The target is a carrier domain-containing protein from Actinomycetes.

Target sequence: MTETARERILTAVCEVLYIAESDLVDGDETDLRDLGLDSVRFTLLMKQLGLSQEAEMQSKLMDNFSIANWVRQLESST

Starting binder sequence: SNYENITPRELLELLKELYYDIIEEGIVDEEEVRELKRALKRLAREEPEELIEAIKEAKKEEPKEVVNFILIFIGFNAPSFSELLKKKLNQ

In silico complex, binder last:
């Protein structure tokens, strides 16, 4: 039942970008913009992750478009 | 295109509509997104100070989440202008 931050982020990314985990050519360091992330998909991801109202967190996620950064940011905010 | 002559304020109103289409309906009109990207790039090039002033007005008048989406859209689609904008908003 307990889902890690990585599992939440990976699930959301794969659903919104229509990709599989195997598409992450550099694993968690993969630049998601290479896989179709844009402003619209980023906004959908923020909704799915419950972050639509979290402007500072969104800014931190925009500093680096990798799952590794997003996990780091979300884990440090707890 | 439909948006080649829109003003900065008109661009921001259309971006607000796009945001609510995404959030409330899950709808993405890709042709409209392309036209809005083009309009943003034109305005950032041709009327950057007017665009900055319109954004400052939106920060006062619009919900925080709408302003945040506008800033995200600019960050993805006009990154050089986004950096200028960040400096101007922090003055």

All structures and effects on binding described here are computed predictions, not laboratory measurements.

## Variant 1

With the starting binder as the reference, what does p.Tyr19Trp + p.Asn68Asp, in helices 1 and 4, do?

Predicted affinity decreases sharply. In the reference, Tyr19 rests against target Thr43, while Asn68 touches target Ala55 and hydrogen-bonds to target Gln58. The variant cannot be placed reliably on the target, so its contacts are unknown. Either the larger ring or the new charge could be responsible.

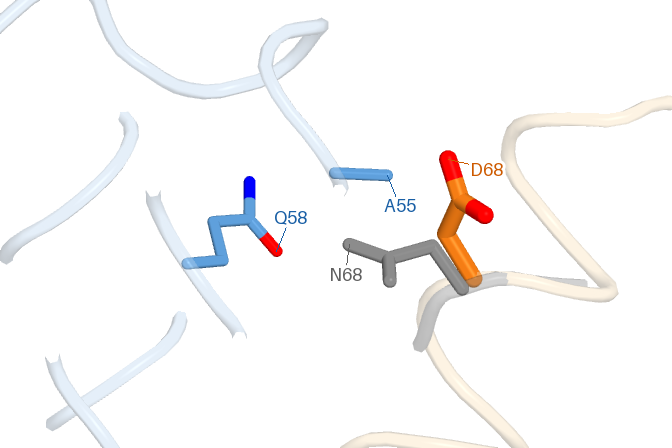
The p.Asn68Asp site with target Ala55 and Gln58, showing the old side chain in gray, the new in orange and target residues in blue. These views use one predicted model apiece and draw its polar contacts as dashes; a bond that most other predictions lack is treated as absent in the text.

## Variant 2

How does p.Ile23Ala + p.Phe76Asp, also in helices 1 and 4, compare?

This variant is expected to be a weaker binder. Position 23 loses target Lys47, and its backbone bonds to target Ser52 instead. Phe76 covers target Arg33, Leu37, Asp38, Ser39, Phe42, Met62 and Phe65, whereas aspartate only touches Asp38 and hydrogen-bonds to Ser39. The new polar contacts probably cannot replace the lost hydrophobic packing.

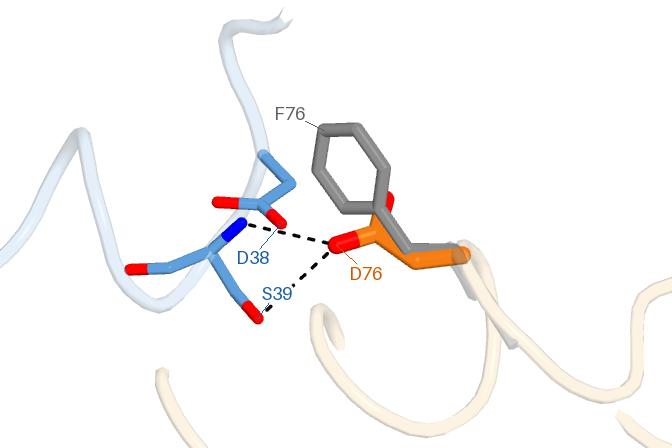
The p.Phe76Asp site with target Asp38 and Ser39, the old binder overlaid on the new pose.

## Variant 3

What if p.Ile23Ala + p.Val33Trp alters helices 1 and 2?

The pair is predicted to destabilize the complex greatly. Ala23 keeps the backbone hydrogen bond to target Lys47 but loses the packing. Val33 touches only target Val40, while tryptophan also reaches target Asp38 and bonds to Ser39. Its bulk may fit poorly despite these additions, though its effect is not isolated.

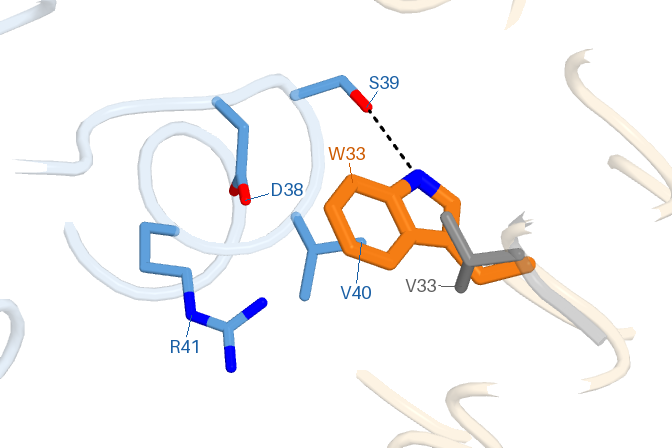
The p.Val33Trp site beside target Asp38, Ser39, Val40 and Arg41.

## Variant 4

What follows from p.Glu13Lys + p.Ile74Val in helices 1 and 4?

The pair is predicted to be tolerated, and the reference stays. Neither position holds a steady target contact before or after, which probably explains why a reversed charge and a shorter side chain matter little.

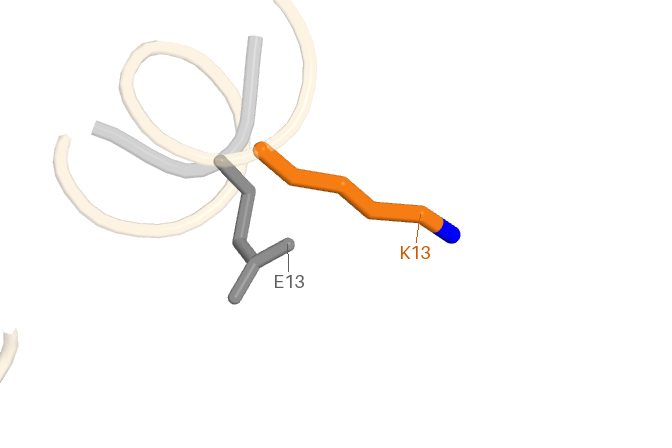
The p.Glu13Lys site, with no target residue near enough to show.

## Variant 5

How does the binder respond to p.Ile23Tyr + p.Phe69Thr in helices 1 and 4?

Predicted affinity is about unchanged, and neither substitution is kept. Tyr23 preserves both the backbone bond and the packing with target Lys47. The smaller Thr69 only grazes target Thr43, on which Phe69 rests. Binder Asn68 trades target Gln58 for the Ser52 backbone, one of several shifts that may balance out.

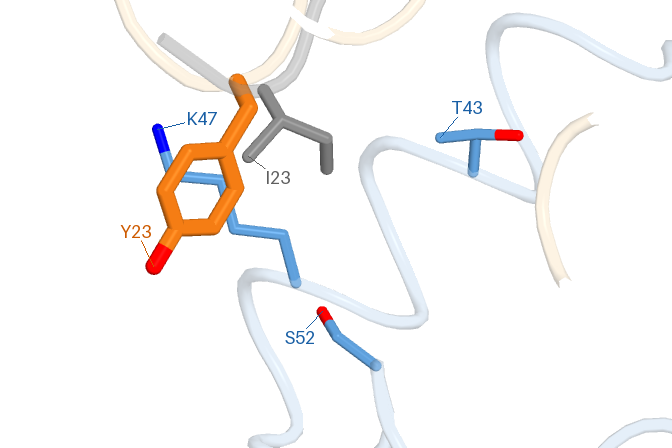
The p.Ile23Tyr site with target Thr43, Lys47 and Ser52.

## Variant 6

What is the effect of p.Asn68Gln + p.Lys88Tyr in helices 4 and 5?

This variant is expected to bind about as well as the reference, which is retained. The longer amide at 68 still touches target Ala55 and bonds to its backbone instead of target Gln58, plausibly an even exchange. Position 88 has no lasting target contact in either form.

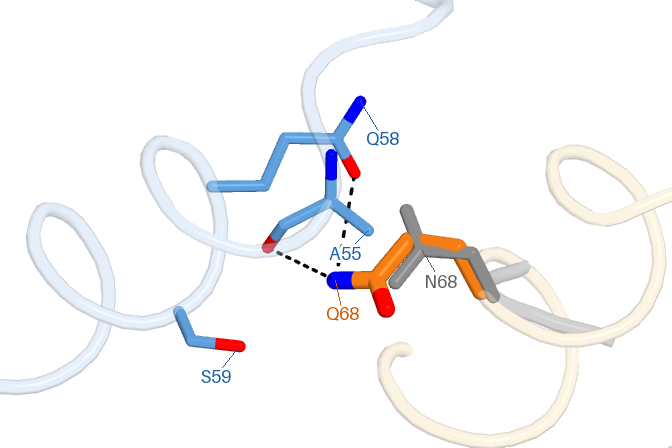
The p.Asn68Gln site near target Ala55, Gln58 and Ser59.

## Variant 7

What happens with p.Thr7Ser + p.Ser80Asp, in a loop and helix 5?

Predicted affinity holds roughly level, and the pair is not adopted. Neither the old nor the new residues engage the target steadily, so the lost methyl group and added charge seem to have little to act on.

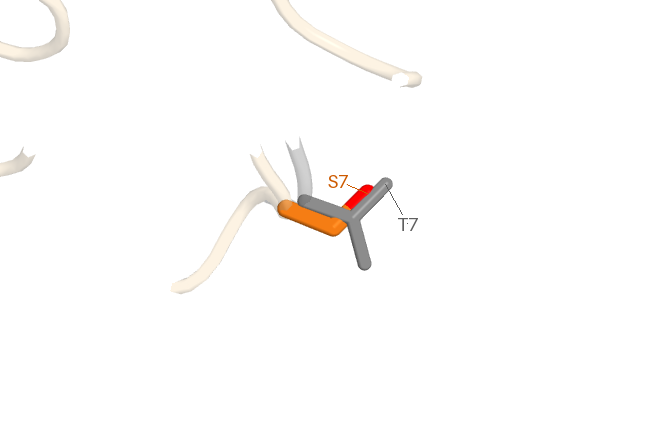
The p.Thr7Ser site, with no target residue within drawing range.

## Variant 8

How does p.Glu25Asp + p.Glu65Asp, shortening acids in a loop and helix 4, fare?

Predicted affinity increases, and this variant becomes the reference. Asp65 touches and hydrogen-bonds to target Gln53 just as glutamate does, and position 25 has no steady partner either way. Binder Ile23 even loses its packing against target Lys47. The contacts do not explain the gain.

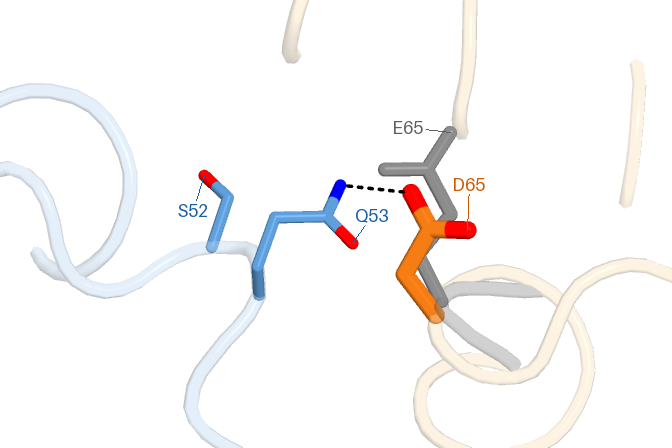
The p.Glu65Asp site with target Ser52 and Gln53.

## Variant 9

What does p.Val28Gly + p.Ile72Leu, in a loop and helix 4, do to this reference?

It is predicted to be highly damaging. Glycine removes the side chain that meets target Val40 and may loosen the loop. Leu72 retains isoleucine's contacts with target Ser39, Phe42 and Met62, but binder Asn68 loses its bond to target Gln58. The different branching might disturb helix 4, although either substitution could account for the loss.

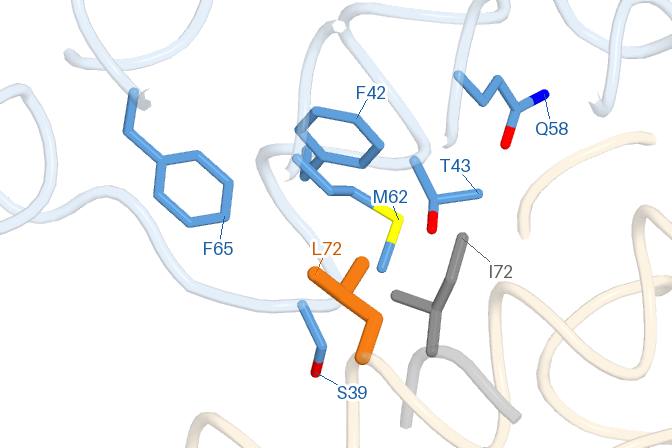
The p.Ile72Leu site among target Ser39, Phe42, Thr43, Gln58, Met62 and Phe65.

## Variant 10

What results from p.Ile23Glu + p.Asp65Asn, which adds a charge to helix 1 and removes one from helix 4?

A weaker binder is expected. Glu23 keeps the backbone bond to target Lys47 and adds a hydrogen bond to target Ser52. Asn65 still touches target Gln53 but no longer bonds to it. That loss, or the cost of drawing glutamate out of water, may outweigh the new bond.

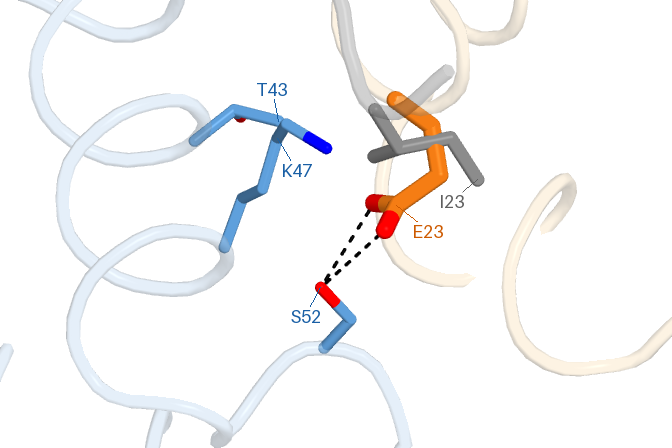
The p.Ile23Glu site beside target Thr43, Lys47 and Ser52.

## Variant 11

How does p.Phe73Ile + p.Phe76Tyr, both in helix 4, affect the complex?

It is predicted to destabilize it severely. Ile73 settles against target Ser39, which Phe73 only brushes. Tyr76 keeps target Asp38, Ser39 and Phe65 but loses Met62. Poorer hydrophobic packing may contribute, yet these modest shifts hardly explain so large an effect.

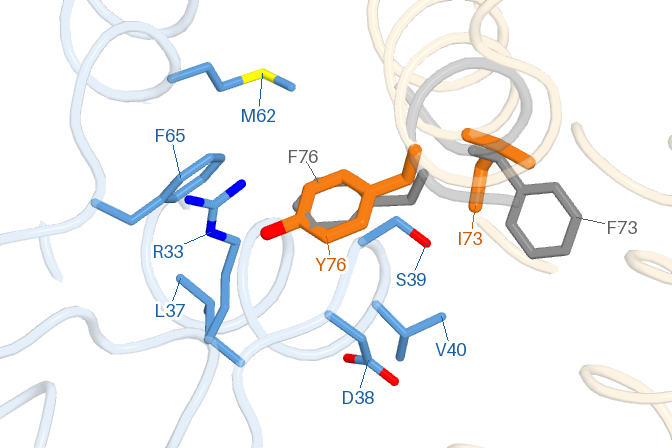
The p.Phe73Ile + p.Phe76Tyr sites with target Arg33, Leu37, Asp38, Ser39, Val40, Met62 and Phe65.

## Variant 12

What about p.Ile22His + p.Phe76Tyr, in helices 1 and 4?

Predicted affinity decreases steeply. The reference's Ile22 lies against target Val40, Thr43 and Leu44, and its Phe76 reaches target Met62 and Phe65. No dependable bound arrangement emerges for the variant. Both substitutions bring polar groups to largely nonpolar surfaces, which is one possible cause.

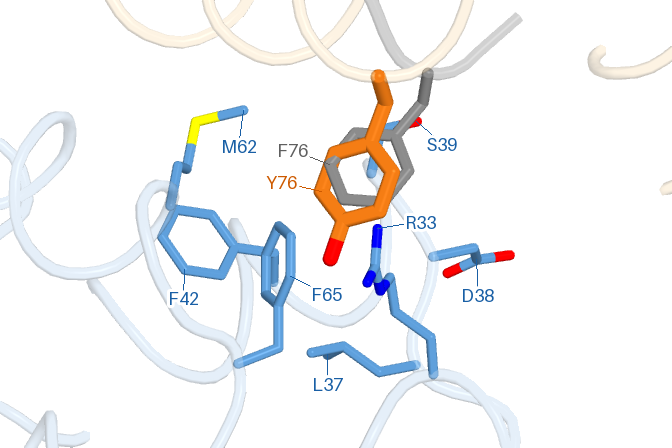
The p.Phe76Tyr site with target residues including Leu37, Phe42, Met62 and Phe65.

## Variant 13

What does p.Ile22Thr + p.Phe76Arg do at those same positions?

This variant is expected to be a much weaker binder. Thr22 holds target Thr43 and Leu44 but loses Val40. Arg76 merely skims target Arg33, Leu37 and Asp38, leaving Met62 and Phe65, and binder Asp65 separates from target Gln53. A flexible, charged side chain is probably a poor replacement for a ring on this hydrophobic patch.

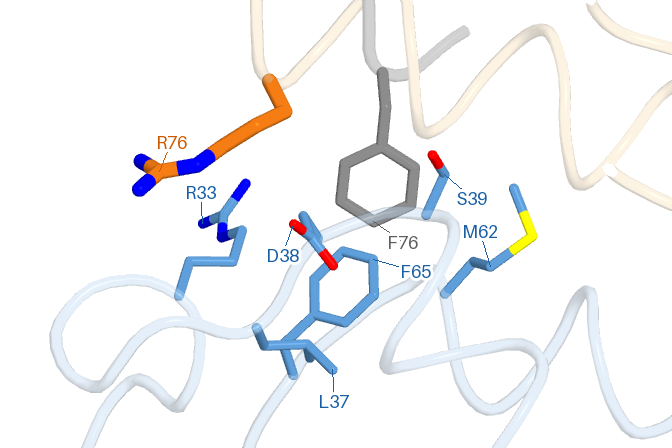
The p.Phe76Arg site near target Arg33, Leu37, Asp38, Ser39, Met62 and Phe65.

## Variant 14

How does p.Gly26Tyr + p.Phe73His, in a loop and helix 4, compare?

The pair is predicted to be advantageous and is carried into the new reference. Where Phe73 scarcely meets target Ser39, His73 sits against it and forms a hydrogen bond, plausibly because a ring nitrogen suits this polar residue. Gly26 lightly touches target Leu44 and Lys47, while Tyr26 has no steady partner. Neighbouring binder Asp25, however, gains a salt bridge to target Lys47, so a reshaped loop may also contribute.

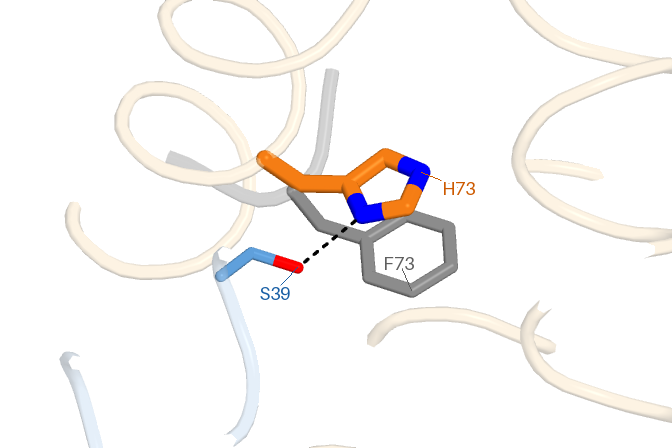
The p.Phe73His site with target Ser39.

## Variant 15

What comes of p.Ile23Met + p.Phe69Asn in helices 1 and 4?

These substitutions are predicted to stabilize the complex, and both join the reference. Met23 keeps the backbone bond to target Lys47 and adds packing, perhaps because its flexible chain can follow the lysine's hydrocarbon stem. Asn69 replaces the ring's contacts with target Ser39 and Thr43 with a hydrogen bond to Thr43, pairing an amide with a polar partner. Neither can be credited alone.

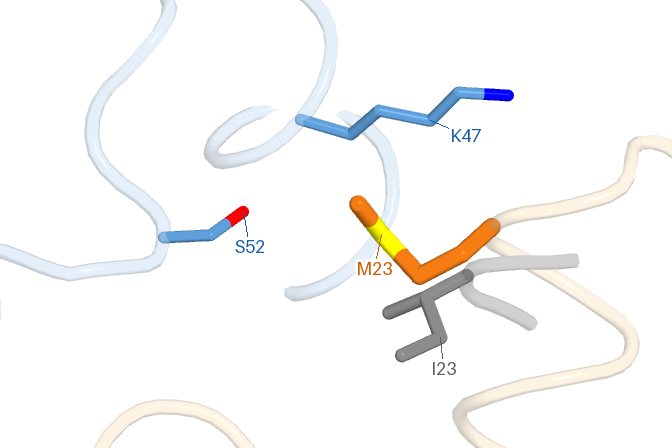
The p.Ile23Met site beside target Lys47 and Ser52.

## Variant 16

What is the effect of p.Asp65His + p.Phe76Ile within helix 4?

Predicted affinity decreases greatly. His65 gives up target Ser52 but gains a hydrogen bond to target Gln53. Ile76 keeps most of the ring's partners, losing target Leu37, while binder Asn68 loses its bond to the target Ser52 backbone. Isoleucine may fill the patch less fully, though the contacts only partly explain the drop.

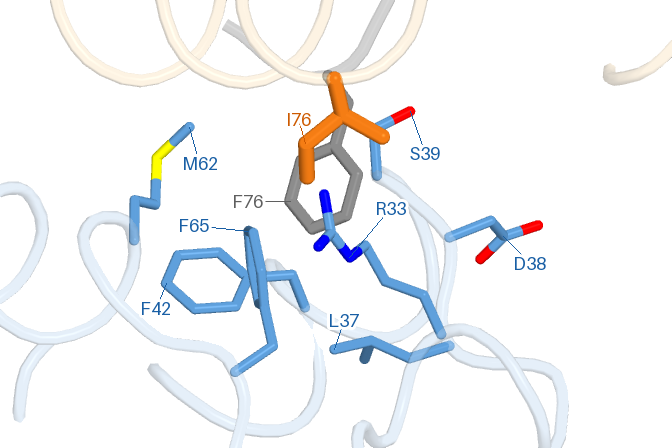
The p.Phe76Ile site among target residues including Leu37, Phe42, Met62 and Phe65.

## Variant 17

How does p.Leu18Phe + p.Lys64Glu, in helices 1 and 4, fare?

It is predicted to be damaging. Phe18 presses against target Val40, which leucine hardly reaches, and Glu64 loses lysine's faint contact with target Gln53. Binder Asp65 and Asn68 both let go of target Ser52, although other contacts form. Placing another acid beside Asp65 might unsettle this part of the interface.

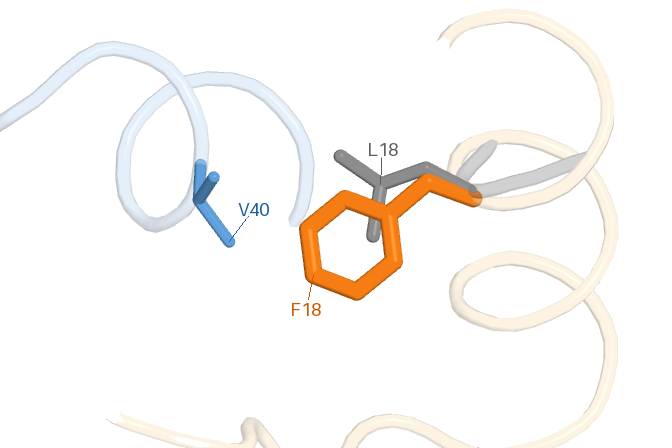
The p.Leu18Phe site with target Val40.

## Variant 18

What happens with p.Met23Phe + p.Asp25Thr, in helix 1 and the following loop?

A far weaker binder is expected. Both reference residues hold target Lys47, Met23 through packing and a backbone bond, and Asp25 through a salt bridge. The variant's placement is too uncertain to read contacts from. Threonine cannot supply the negative charge, and a rigid ring may adapt less readily than methionine, although tyrosine at 23 is tolerated in variant 5.

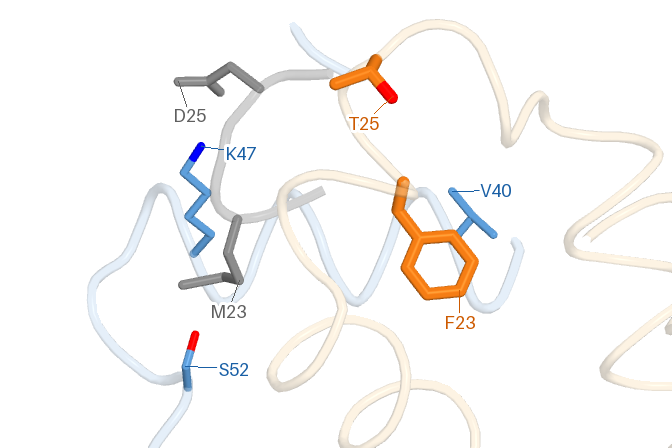
The p.Met23Phe + p.Asp25Thr variant overlaid on the reference pose, with target Val40, Lys47 and Ser52.

## Variant 19

What does p.Val33Phe + p.Phe76Tyr, in helices 2 and 4, do?

The pair is predicted to be tolerated, leaving the reference in place. Phe33 keeps target Val40 and adds Asp38, which loses its salt bridge to binder Lys37. Tyr76 loses target Phe42, but keeps Met62 and Phe65 and bonds to the Leu37 backbone. Tyrosine can apparently fit here, so the losses in variants 11 and 12 may reflect its partner substitutions or the different background.

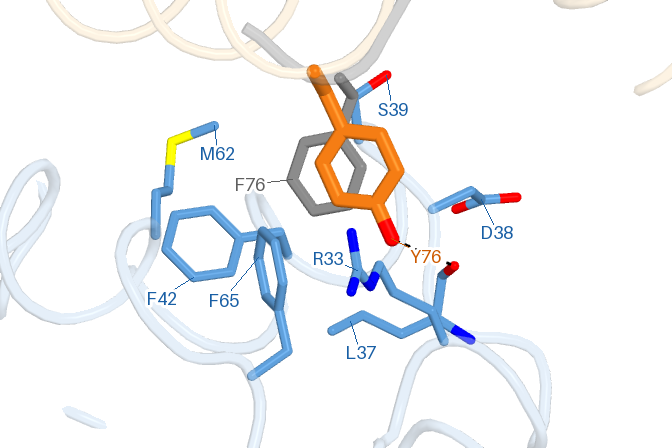
The p.Phe76Tyr site with target Arg33, Leu37, Asp38, Ser39, Phe42, Met62 and Phe65.

## The final design

The best design is variant 15, which is expected to be a much stronger binder than the start and has a confidently modelled interface. It carries p.Ile23Met + p.Glu25Asp + p.Gly26Tyr + p.Glu65Asp + p.Phe69Asn + p.Phe73His.

Final binder sequence: SNYENITPRELLELLKELYYDIMEDYIVDEEEVRELKRALKRLAREEPEELIEAIKEAKKEEPKDVVNNILIHIGFNAPSFSELLKKKLNQ

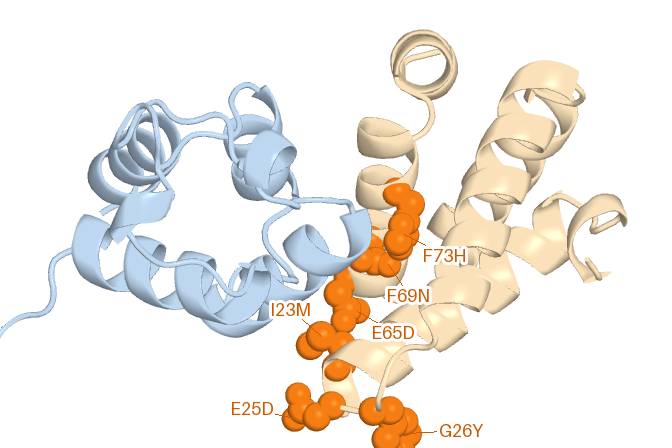
The whole final complex, with the target in pale blue, the binder in pale orange and side chains that differ from the start as orange spheres.

## What the predictions favor

Because substitutions come in pairs, preferences at single positions are inferences. On binder helix 4, the predictions favor an aromatic ring at 76 over target Leu37, Phe42, Met62 and Phe65, supported by binder Ile72. Phenylalanine is the safer choice, with tyrosine depending on context. Polar partners are favored alongside: binder His73 and Asn77 bond to target Ser39, binder Asn69 bonds to target Thr43, and binder Asp65 and Asn68 meet target Ser52, Gln53 and Ala55.

On helix 1, they favor Tyr19 and Ile22 against target Thr43 and Leu44, with methionine at 23 and an acid at loop position 25 holding target Lys47. On helix 2, Val33 covers target Val40, while binder Glu30 and Lys37 pair with target Arg41 and Asp38, though neither charge is varied.

The predictions disfavor pairs that put a charged or nonaromatic residue at binder position 76, a polar one at 22, or alanine or glutamate at 23. The same holds for Gly28 with Leu72, Trp19 with Asp68, Phe18 with Glu64, and Phe23 with the loss of the acid at 25.